Mutating a minibinder against a carrier domain-containing protein

The target is a carrier domain-containing protein from Candidatus Peribacteria.

Target sequence: MLELDSHEEARRIVQENLIGHISDVTAHHLEDETLRLQELGADSLEVTDVLIETETDVQDLLDKHQLHVDHFTLQTDVTPETTIATFIEAIAKAIDGIVETSATQREEIKKP

Starting binder sequence: SNEEKKQYVIEAFSEYIRRVLERSGDLSVIMDFMVYLLKNGYLTEEILEEVLDYLGEKEPEFKIEVLYLFLKLKREVKKMKAQ

Here is the predicted structure of the unmutated complex.
Amino acid sequence: MLELDSHEEARRIVQENLIGHISDVTAHHLEDETLRLQELGADSLEVTDVLIETETDVQDLLDKHQLHVDHFTLQTDVTPETTIATFIEAIAKAIDGIVETSATQREEIKKP
Amino acid sequence: SNEEKKQYVIEAFSEYIRRVLERSGDLSVIMDFMVYLLKNGYLTEEILEEVLDYLGEKEPEFKIEVLYLFLKLKREVKKMKAQ
Repeated sequence: MLELDSHEEARRIVQENLIGHISDVTAHHLEDETLRLQELGADSLEVTDVLIETETDVQDLLDKHQLHVDHFTLQTDVTPETTIATFIEAIAKAIDGIVETSATQREEIKKP
Repeated sequence: SNEEKKQYVIEAFSEYIRRVLERSGDLSVIMDFMVYLLKNGYLTEEILEEVLDYLGEKEPEFKIEVLYLFLKLKREVKKMKAQ
């Protein structure tokens, strides 16, 4: 089982999807994570695509690490004013919460 | 182009819904995401209806779930307009 670094994986997934689904965005644009999504020039369809694919990719990541949740969902309201850093942090916190919940459930299932 | 982006979103969201249905069948998760996208102006009711049409045509095994999502989408849109 691969070690899971929630922030590193969240950064990777978000950056890959921003580059893959927003016209003319490259890795160079993402060096400044204080940029807002609207400053990347993303339209509403591109943001939607990023959100859909990010949720899908995070679910696949969780499955790969045997963190079997029925479905991953974003719990943070992502808007055009959301920064890249805030987006990454929201995903990382969601993954951390799932990891923490999974660890707690394992302890409760084990007989004392 | 916008039409290419629209088609990609339709196909991607249809696949997302299909995966949620296979894993759990949790319609409320799907509806929450649709409402989130509507409220933030990321998608329109029309595009969401196209997503559901596409899914129902491509995956006839989920026809009942697709119909249910159509009905719930209409109800949620009415609630938003009533505000």

All structures and effects on binding described here are computed predictions, not laboratory measurements.

Round 1 makes Tyr8Leu, Ala12Leu, Tyr16Ala and Phe33Tyr in the binder. The predicted binding verdict: greatly worsened. The model cannot place the mutant reliably. Binder Tyr8 and Tyr16 had hydrogen-bonded to target Glu53 and Glu55, respectively, which their nonpolar replacements cannot do. The starting design remains the baseline, the best design so far, on which each round builds.

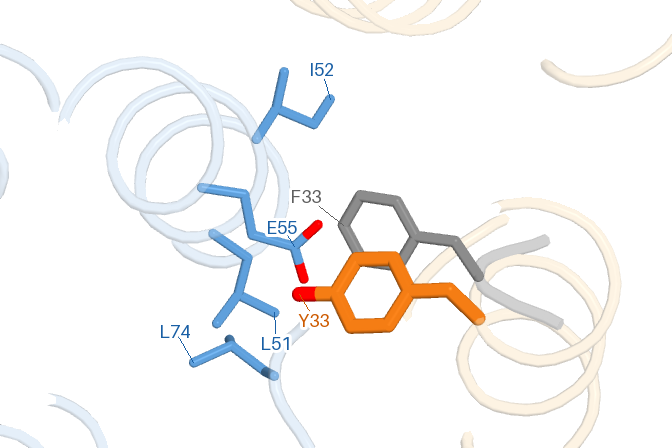
Phe33Tyr overlaid on the earlier pose, with the old side chain gray, the new one orange, and target Leu51, Ile52 and Glu55 blue. Dashes in these pictures mark polar contacts in a single prediction; the text goes by what most predictions agree on, which may be fewer bonds.

Round 2 tries Tyr16Ile, Asp26Leu, Val29Leu and Asn40Leu. If these go ahead, the baseline is expected to be the better binder by far. No dependable bound structure emerges. In the baseline, binder Asp26 and Val29 rest against target His71, and Tyr16 bonds to target Glu55. Extra hydrocarbon may suit these polar partners poorly.

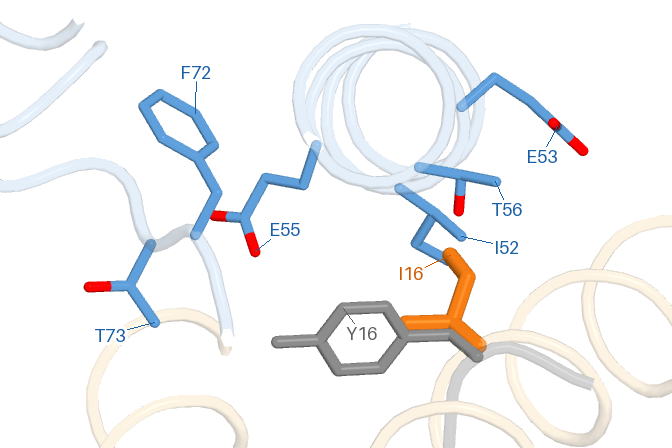
Tyr16Ile overlaid on the earlier pose, near target Ile52, Glu55 and Thr56.

Round 3 combines Phe13Ile, Arg23Asn, Val29Leu and Asn40Asp. Honestly, the modelled mutant looks like a large step backward, and its placement is uncertain. Binder Arg23 normally forms a salt bridge with target Asp63 and hydrogen-bonds to the backbone of target Val69 and Asp70. Asparagine lacks both its reach and its charge.

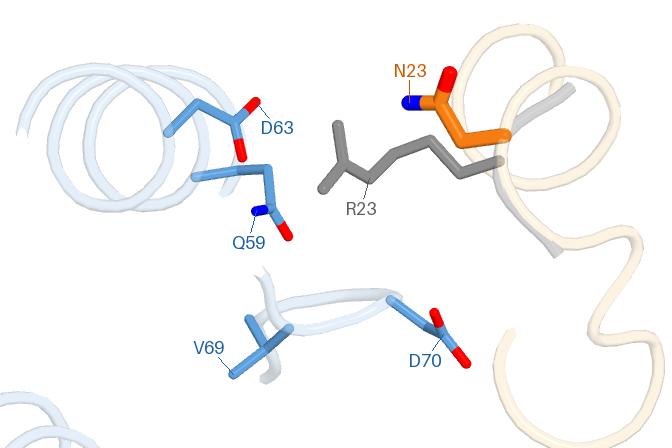
Arg23Asn overlaid on the earlier pose, near target Asp63, Val69 and Asp70.

Round 4 introduces Lys6Ala, Phe33Tyr, Leu43Pro and Ile47Thr. The verdict on computed binding: much worse, with no trustworthy pose. Binder Phe33 lies against target Leu51, Ile52 and Glu55, where an added hydroxyl may be hard to bury. Proline could also distort the binder loop where Leu43 meets target Thr48.

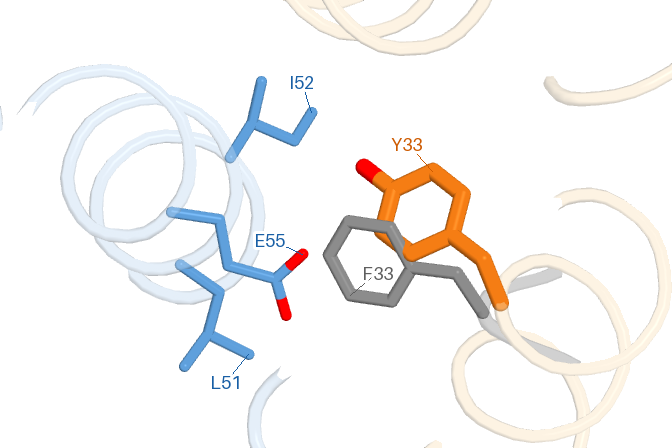
Phe33Tyr overlaid on the earlier pose, beside target Leu51, Ile52 and Glu55.

Round 5 pairs Arg23Ala with Asn40Phe. With these in place, the baseline is predicted to remain far ahead. The mutant has no convincing docked position. Alanine cannot keep the arginine's bonds around target Asp63, while binder Asn40 had only grazed target Asp77 and Thr79. The arginine loss is the likelier cause, though it is not isolated.

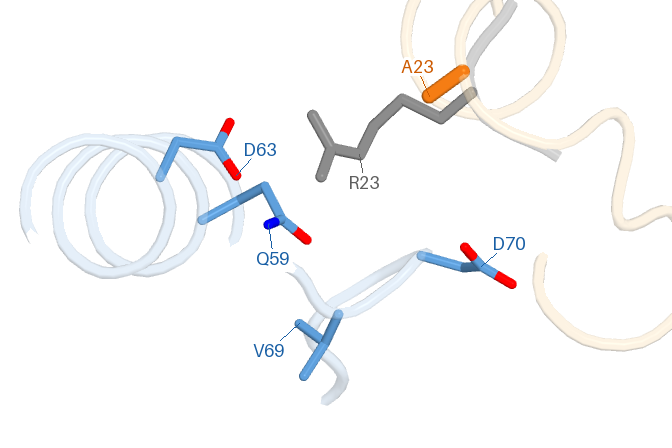
Arg23Ala overlaid on the earlier pose, near target Gln59, Asp63 and Asp70.

Round 6 makes Arg23Trp, Phe33Asn, Tyr36Trp and Leu37Gln. In the prediction, this looks like a major setback, and the binding mode is unresolved. Besides removing the arginine, it puts polar amides where binder Phe33 covered target Leu51 and Ile52 and binder Leu37 met target Thr48, probably weakening nonpolar packing.

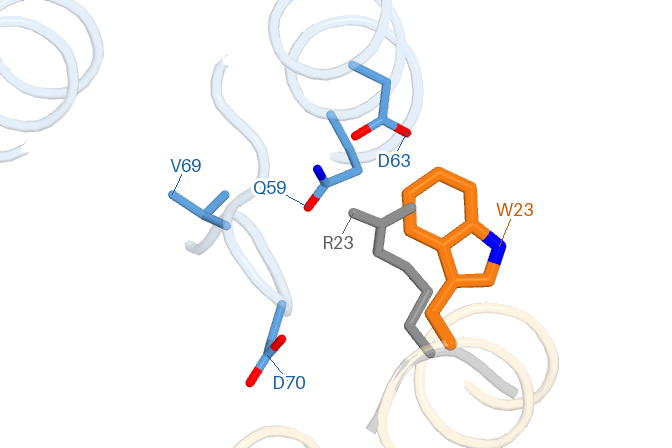
Arg23Trp overlaid on the earlier pose, near target Gln59, Asp63 and Asp70.

Round 7 tests Lys5His and Phe33Asn. The modelled binding verdict: sharply worsened, without a reliable complex to inspect. Binder Lys5 had formed salt bridges with target Asp43 and Glu46. Shorter, mostly neutral histidine is unlikely to keep them, and losing the binder's Phe33 ring may add to the cost.

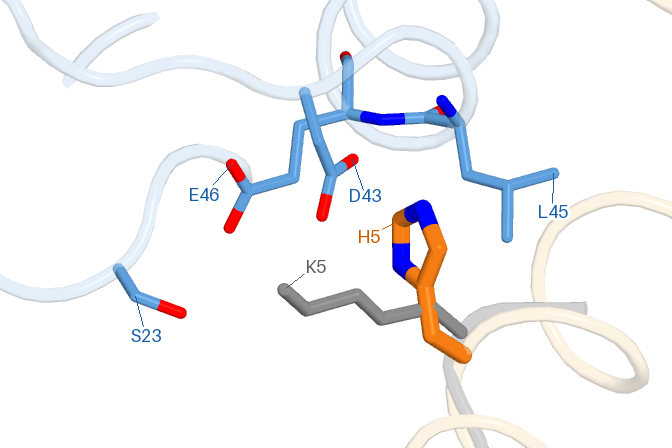
Lys5His overlaid on the earlier pose, near target Asp43, Leu45 and Glu46.

Round 8 pairs Tyr36Met with Lys63Ala. If they go ahead, the baseline is predicted to be outperformed. Tyr36, in the binder's second helix, lay against target Leu51 and Asp77 and bonded to the backbone of target Val78. Methionine only brushes the first two, and binder position 63 has no lasting target contact before or after. The contacts do not explain the gain. Both mutations enter the baseline.

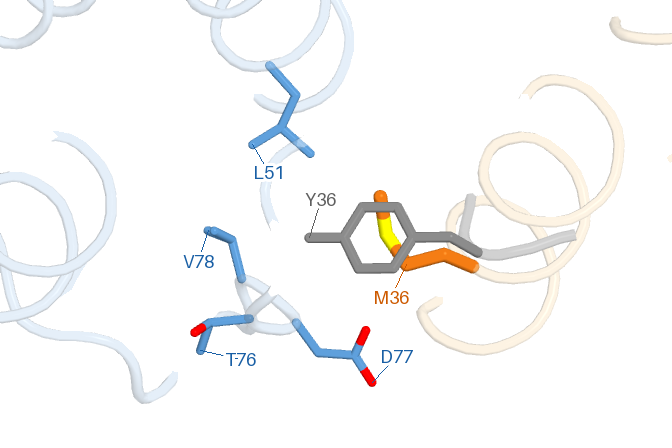
Tyr36Met beside target Leu51, Asp77 and Val78.

Round 9 introduces Lys5Met, Lys6Asn, Asn40Gln and Tyr42Ile. Frankly, the computed result looks like a long step backward, with no credible pose. Tyr42, in a binder loop, nestles against target Val47, Leu51 and Pro80 and bonds to the backbone of target Val78. Isoleucine has neither its ring nor its hydroxyl, and methionine lacks the charge of binder Lys5.

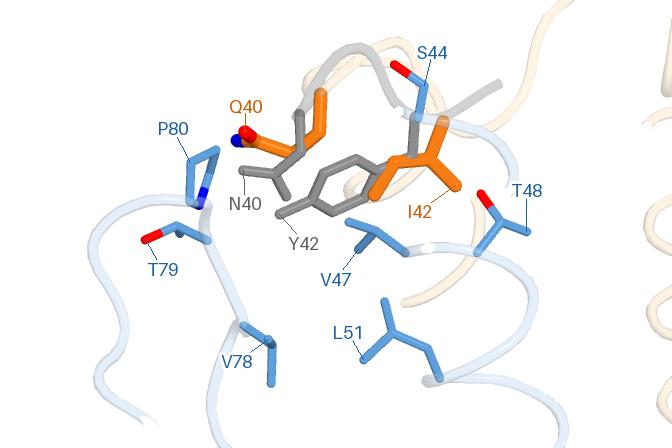
Tyr42Ile and Asn40Gln overlaid on the earlier pose, near target Val47, Val78, Thr79 and Pro80.

Round 10 tries Ala12Arg, Ser24Asn, Phe33Tyr and Tyr42Lys. The predicted verdict: binding is far worse. The new contacts are too uncertain to read. Binder Ser24 had touched target Asp70 and bonded to target His71, and lysine at binder position 42 brings a charge to a largely nonpolar patch. Either change could contribute.

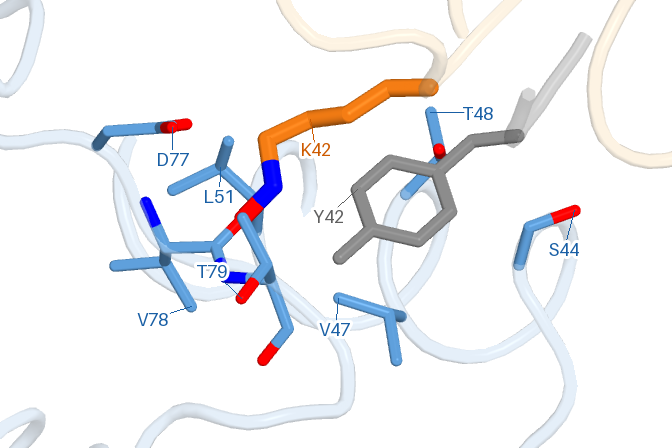
Tyr42Lys among target Val47, Leu51 and Val78.

Round 11 combines Arg23Val and Tyr42Arg. Should these be made, the baseline is expected to bind much better than the mutant, which the model cannot seat with confidence. The mutations replace the side chains holding target Asp63 at one end of the site and target Val78 at the other, plausibly loosening both ends.

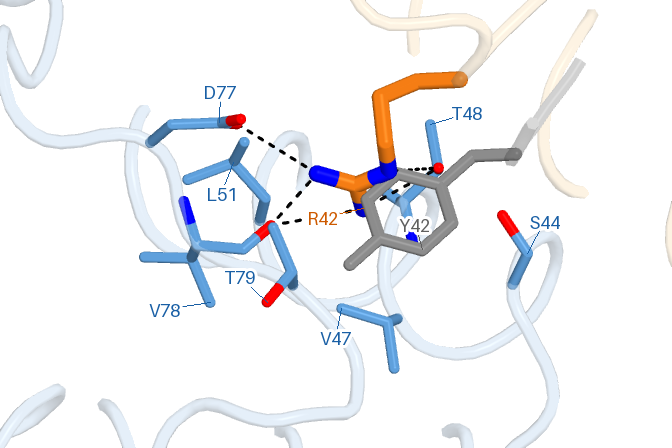
Tyr42Arg among target Val47, Leu51, Asp77 and Val78.

Round 12 makes Val9Ile, Ala12Lys, Tyr16His and Phe70Lys. Honestly, the modelled mutant looks like an improvement. In the binder's first helix, Ala12 scarcely reached the target, whereas Lys12 forms salt bridges with target Asp49 and Glu53 and lies along target Ile52. Binder His16 keeps the hydrogen bond to target Glu55, adds one to Thr56 and touches Ile52. Binder Ile9 stays on target Leu45, trading Thr48 for Asp49, while position 70 has no steady target contact.

Elsewhere, binder Asn40 gains a bond to target Asp77, and binder Tyr8 loses its bond to target Glu53. Charge pairing is an attractive explanation, but this round cannot apportion credit. All four mutations are carried forward.

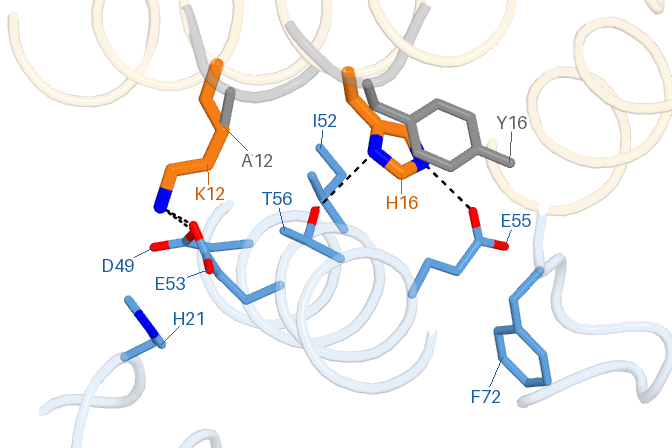
Tyr16His and Ala12Lys facing target Asp49, Ile52, Glu53, Glu55 and Thr56.

Round 13 tests Ser14Ala, Val20Ile, Met31Ile and Met34Ser. The computed binding verdict: improved. Binder Val20 had grazed target His71, and none of the new side chains consistently touches the target, so any benefit is probably indirect. Binder Asn40 gains contact with target Pro80, and binder Tyr42 gains packing against target Val78 and a backbone hydrogen bond to target Thr48, from which binder Leu43 eases away. This mutant becomes the baseline.

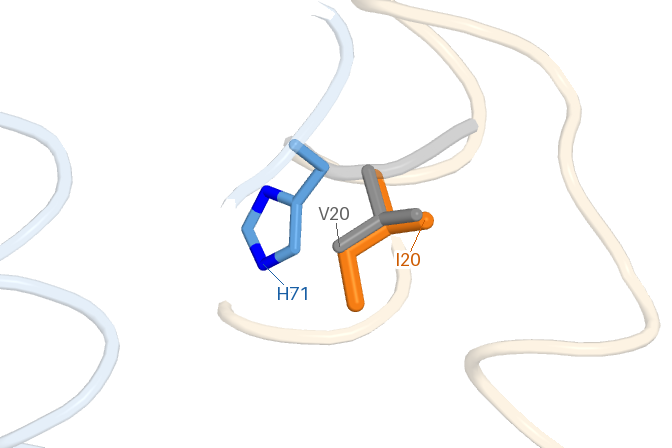
Val20Ile near target His71.

Round 14 pairs Val29Gln with Tyr42Gln. If these go ahead, the baseline is predicted to stay the better binder. Binder Gln42 bonds to target Ser44 and Thr48 but gives up the tyrosine's contacts with target Leu51, Val78, Thr79 and Pro80. Binder position 29 shifts from target His71 and Thr73 to Phe72, and binder Arg23 loses its bonds to the target backbone. The new contacts apparently fail to repay these losses.

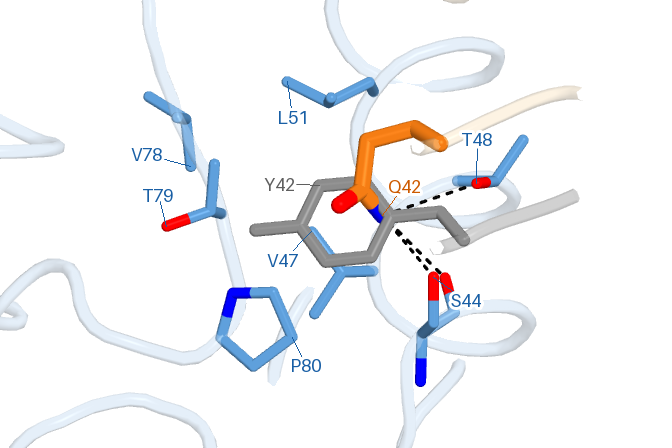
Tyr42Gln among target Ser44, Thr48, Leu51 and Pro80.

Round 15 introduces Tyr8Ile, Phe13Trp, Phe33Val and Tyr42Trp. As modelled, this looks like a big step backward. Binder Ile8 loses the tyrosine's hold on target Asp49, and binder Val33 touches target Thr73 instead of Leu51, Ile52 and Glu55. Both tryptophans retain much of their predecessors' contact, so suspicion falls more on the two smaller replacements.

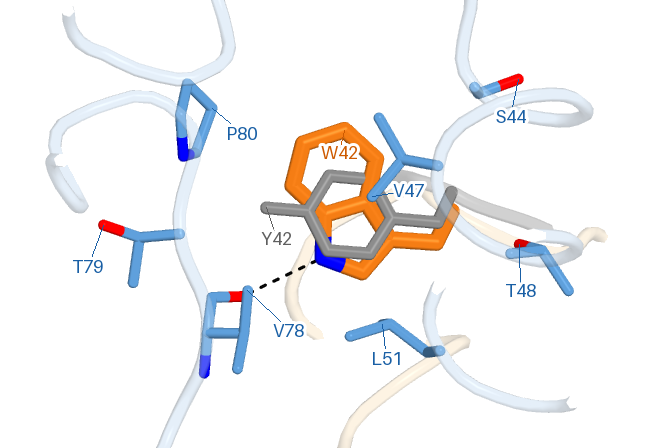
Tyr42Trp among target Ser44, Val47, Val78 and Pro80.

Round 16 tries Lys12Ala and Lys78Glu. The verdict on predicted binding: worsened. Returning binder position 12 to alanine removes the salt bridges to target Asp49 and Glu53, and binder Tyr8 also loses its bond to that aspartate. Binder position 78 makes no steady target contact either way. This supports a role for Lys12, although adding a glutamate could also hurt against so acidic a target.

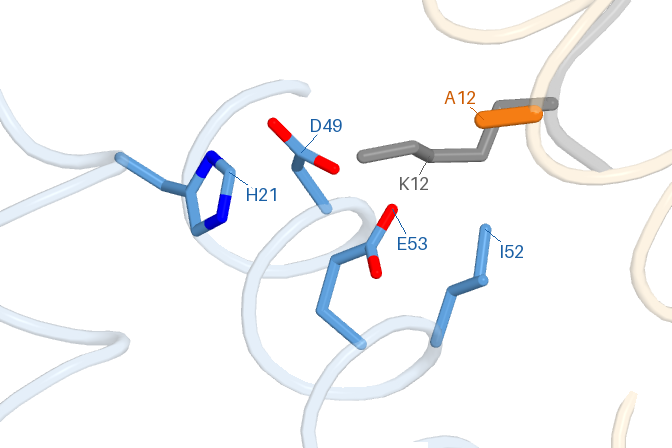
Lys12Ala facing target Asp49, Ile52 and Glu53.

Round 17 makes Phe13Leu, Arg19Tyr, Arg23His and Leu43Tyr. With these in place, the baseline is expected to be much the stronger binder. The mutant's pose is unreliable. Binder Arg19 and Leu43 had only skimmed the target, so the more evident risks are losing binder Arg23's bridge to target Asp63 and binder Phe13's fit against target Ile52.

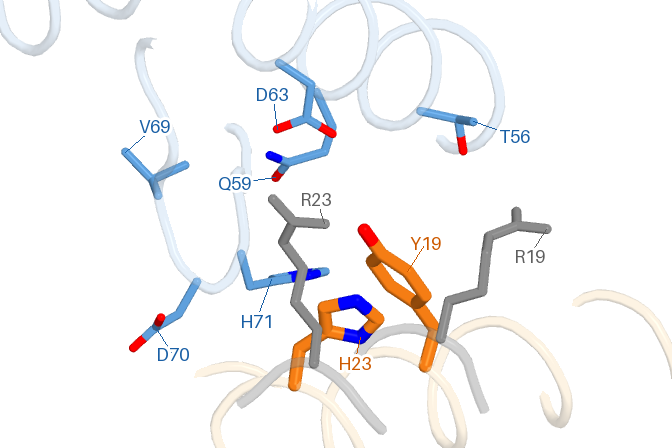
Arg23His and Arg19Tyr near target Thr56, Gln59, Asp63 and Asp70.

Round 18 combines Lys5Asn, His16Lys, Arg23His and Met36Arg. Plainly put, the prediction looks like a severe setback. Binder Lys16 forms a salt bridge with target Glu55, and binder Arg36 leaves target Leu51 and Asp77 to bond with the backbone of Leu74 and Gln75. However, binder Asn5 lets go of target Asp43 and Leu45, and binder His23 merely brushes target Asp70. The lost anchors seem to outweigh the new bonds.

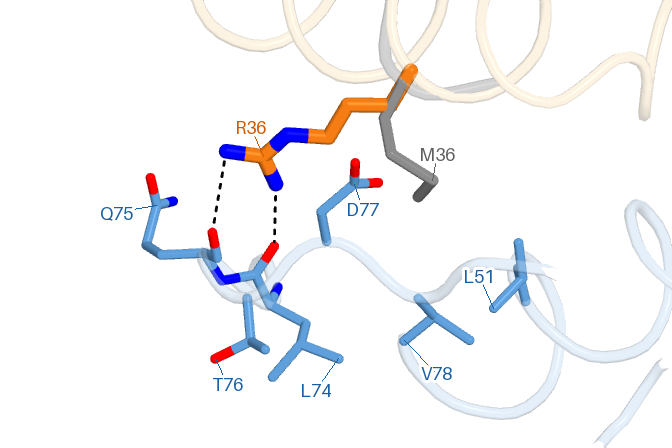
Met36Arg beside target Leu51, Leu74, Gln75 and Asp77.

Round 19 tests Lys12Met, Phe13Thr, Ile20Val and Leu43Ala. The modelled binding verdict: greatly worsened. Binder Met12 touches target Asp49 and Ile52 but cannot form salt bridges, and binder Tyr8 loses its hold on that aspartate. Binder Thr13 still meets target Ile52, Ala43 grazes target Thr48, and Val20 has no lasting contact. Lost charge and smaller nonpolar side chains may both matter.

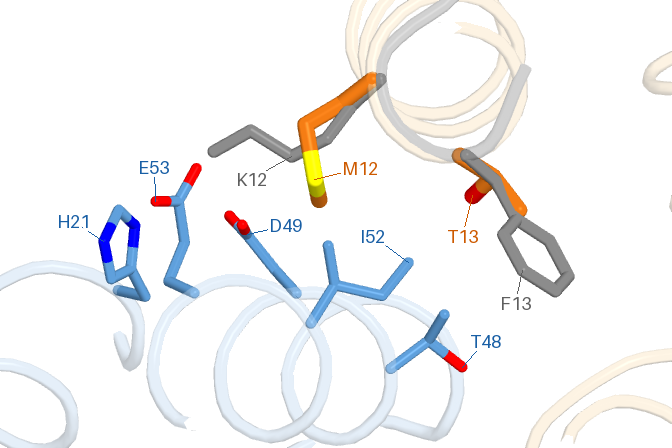
Lys12Met and Phe13Thr near target Asp49, Ile52 and Glu53.

The best design overall is the baseline from round 13. It carries Val9Ile, Ala12Lys, Ser14Ala, Tyr16His, Val20Ile, Met31Ile, Met34Ser, Tyr36Met, Lys63Ala and Phe70Lys. It is predicted to bind far better than the starting design, with a confidently modelled interface.

Final binder sequence: SNEEKKQYIIEKFAEHIRRILERSGDLSVIIDFSVMLLKNGYLTEEILEEVLDYLGEKEPEFAIEVLYLKLKLKREVKKMKAQ

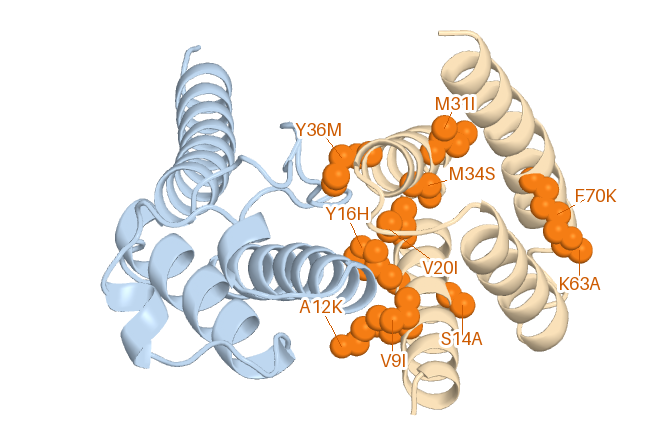
The whole final complex, with the target pale blue, the binder pale orange, and side chains that differ from the start as orange spheres.

Against this target, the predictions favor positive charges spaced along the binder's first helix: Lys5 for target Asp43, Lys12 for target Asp49 and Glu53, and Arg23 for target Asp63 and the nearby backbone. Between them, they favor rings that can hydrogen-bond, with Tyr8 facing target Asp49 and His16 facing target Glu55.

The target's nonpolar surface appears to want matching cover from the binder: Ile9 on target Leu45, Phe13 on target Ile52, and Phe33 across target Leu51 and Ile52. In the binder loop, Tyr42 combines a ring for packing with a hydroxyl for the target backbone around Val78 and Thr79. Binder Met36, Leu37 and Asn40 complete that side of the interface.

The predictions disfavor removing those positive charges, replacing binder Tyr42, or making binder Phe33 smaller or more polar. Every mutant that does so falls behind, although each carries other mutations too, so these preferences are inferences. Positions with little target contact also deserve attention, since changing a group of them can improve predicted binding while the main anchors stay in place.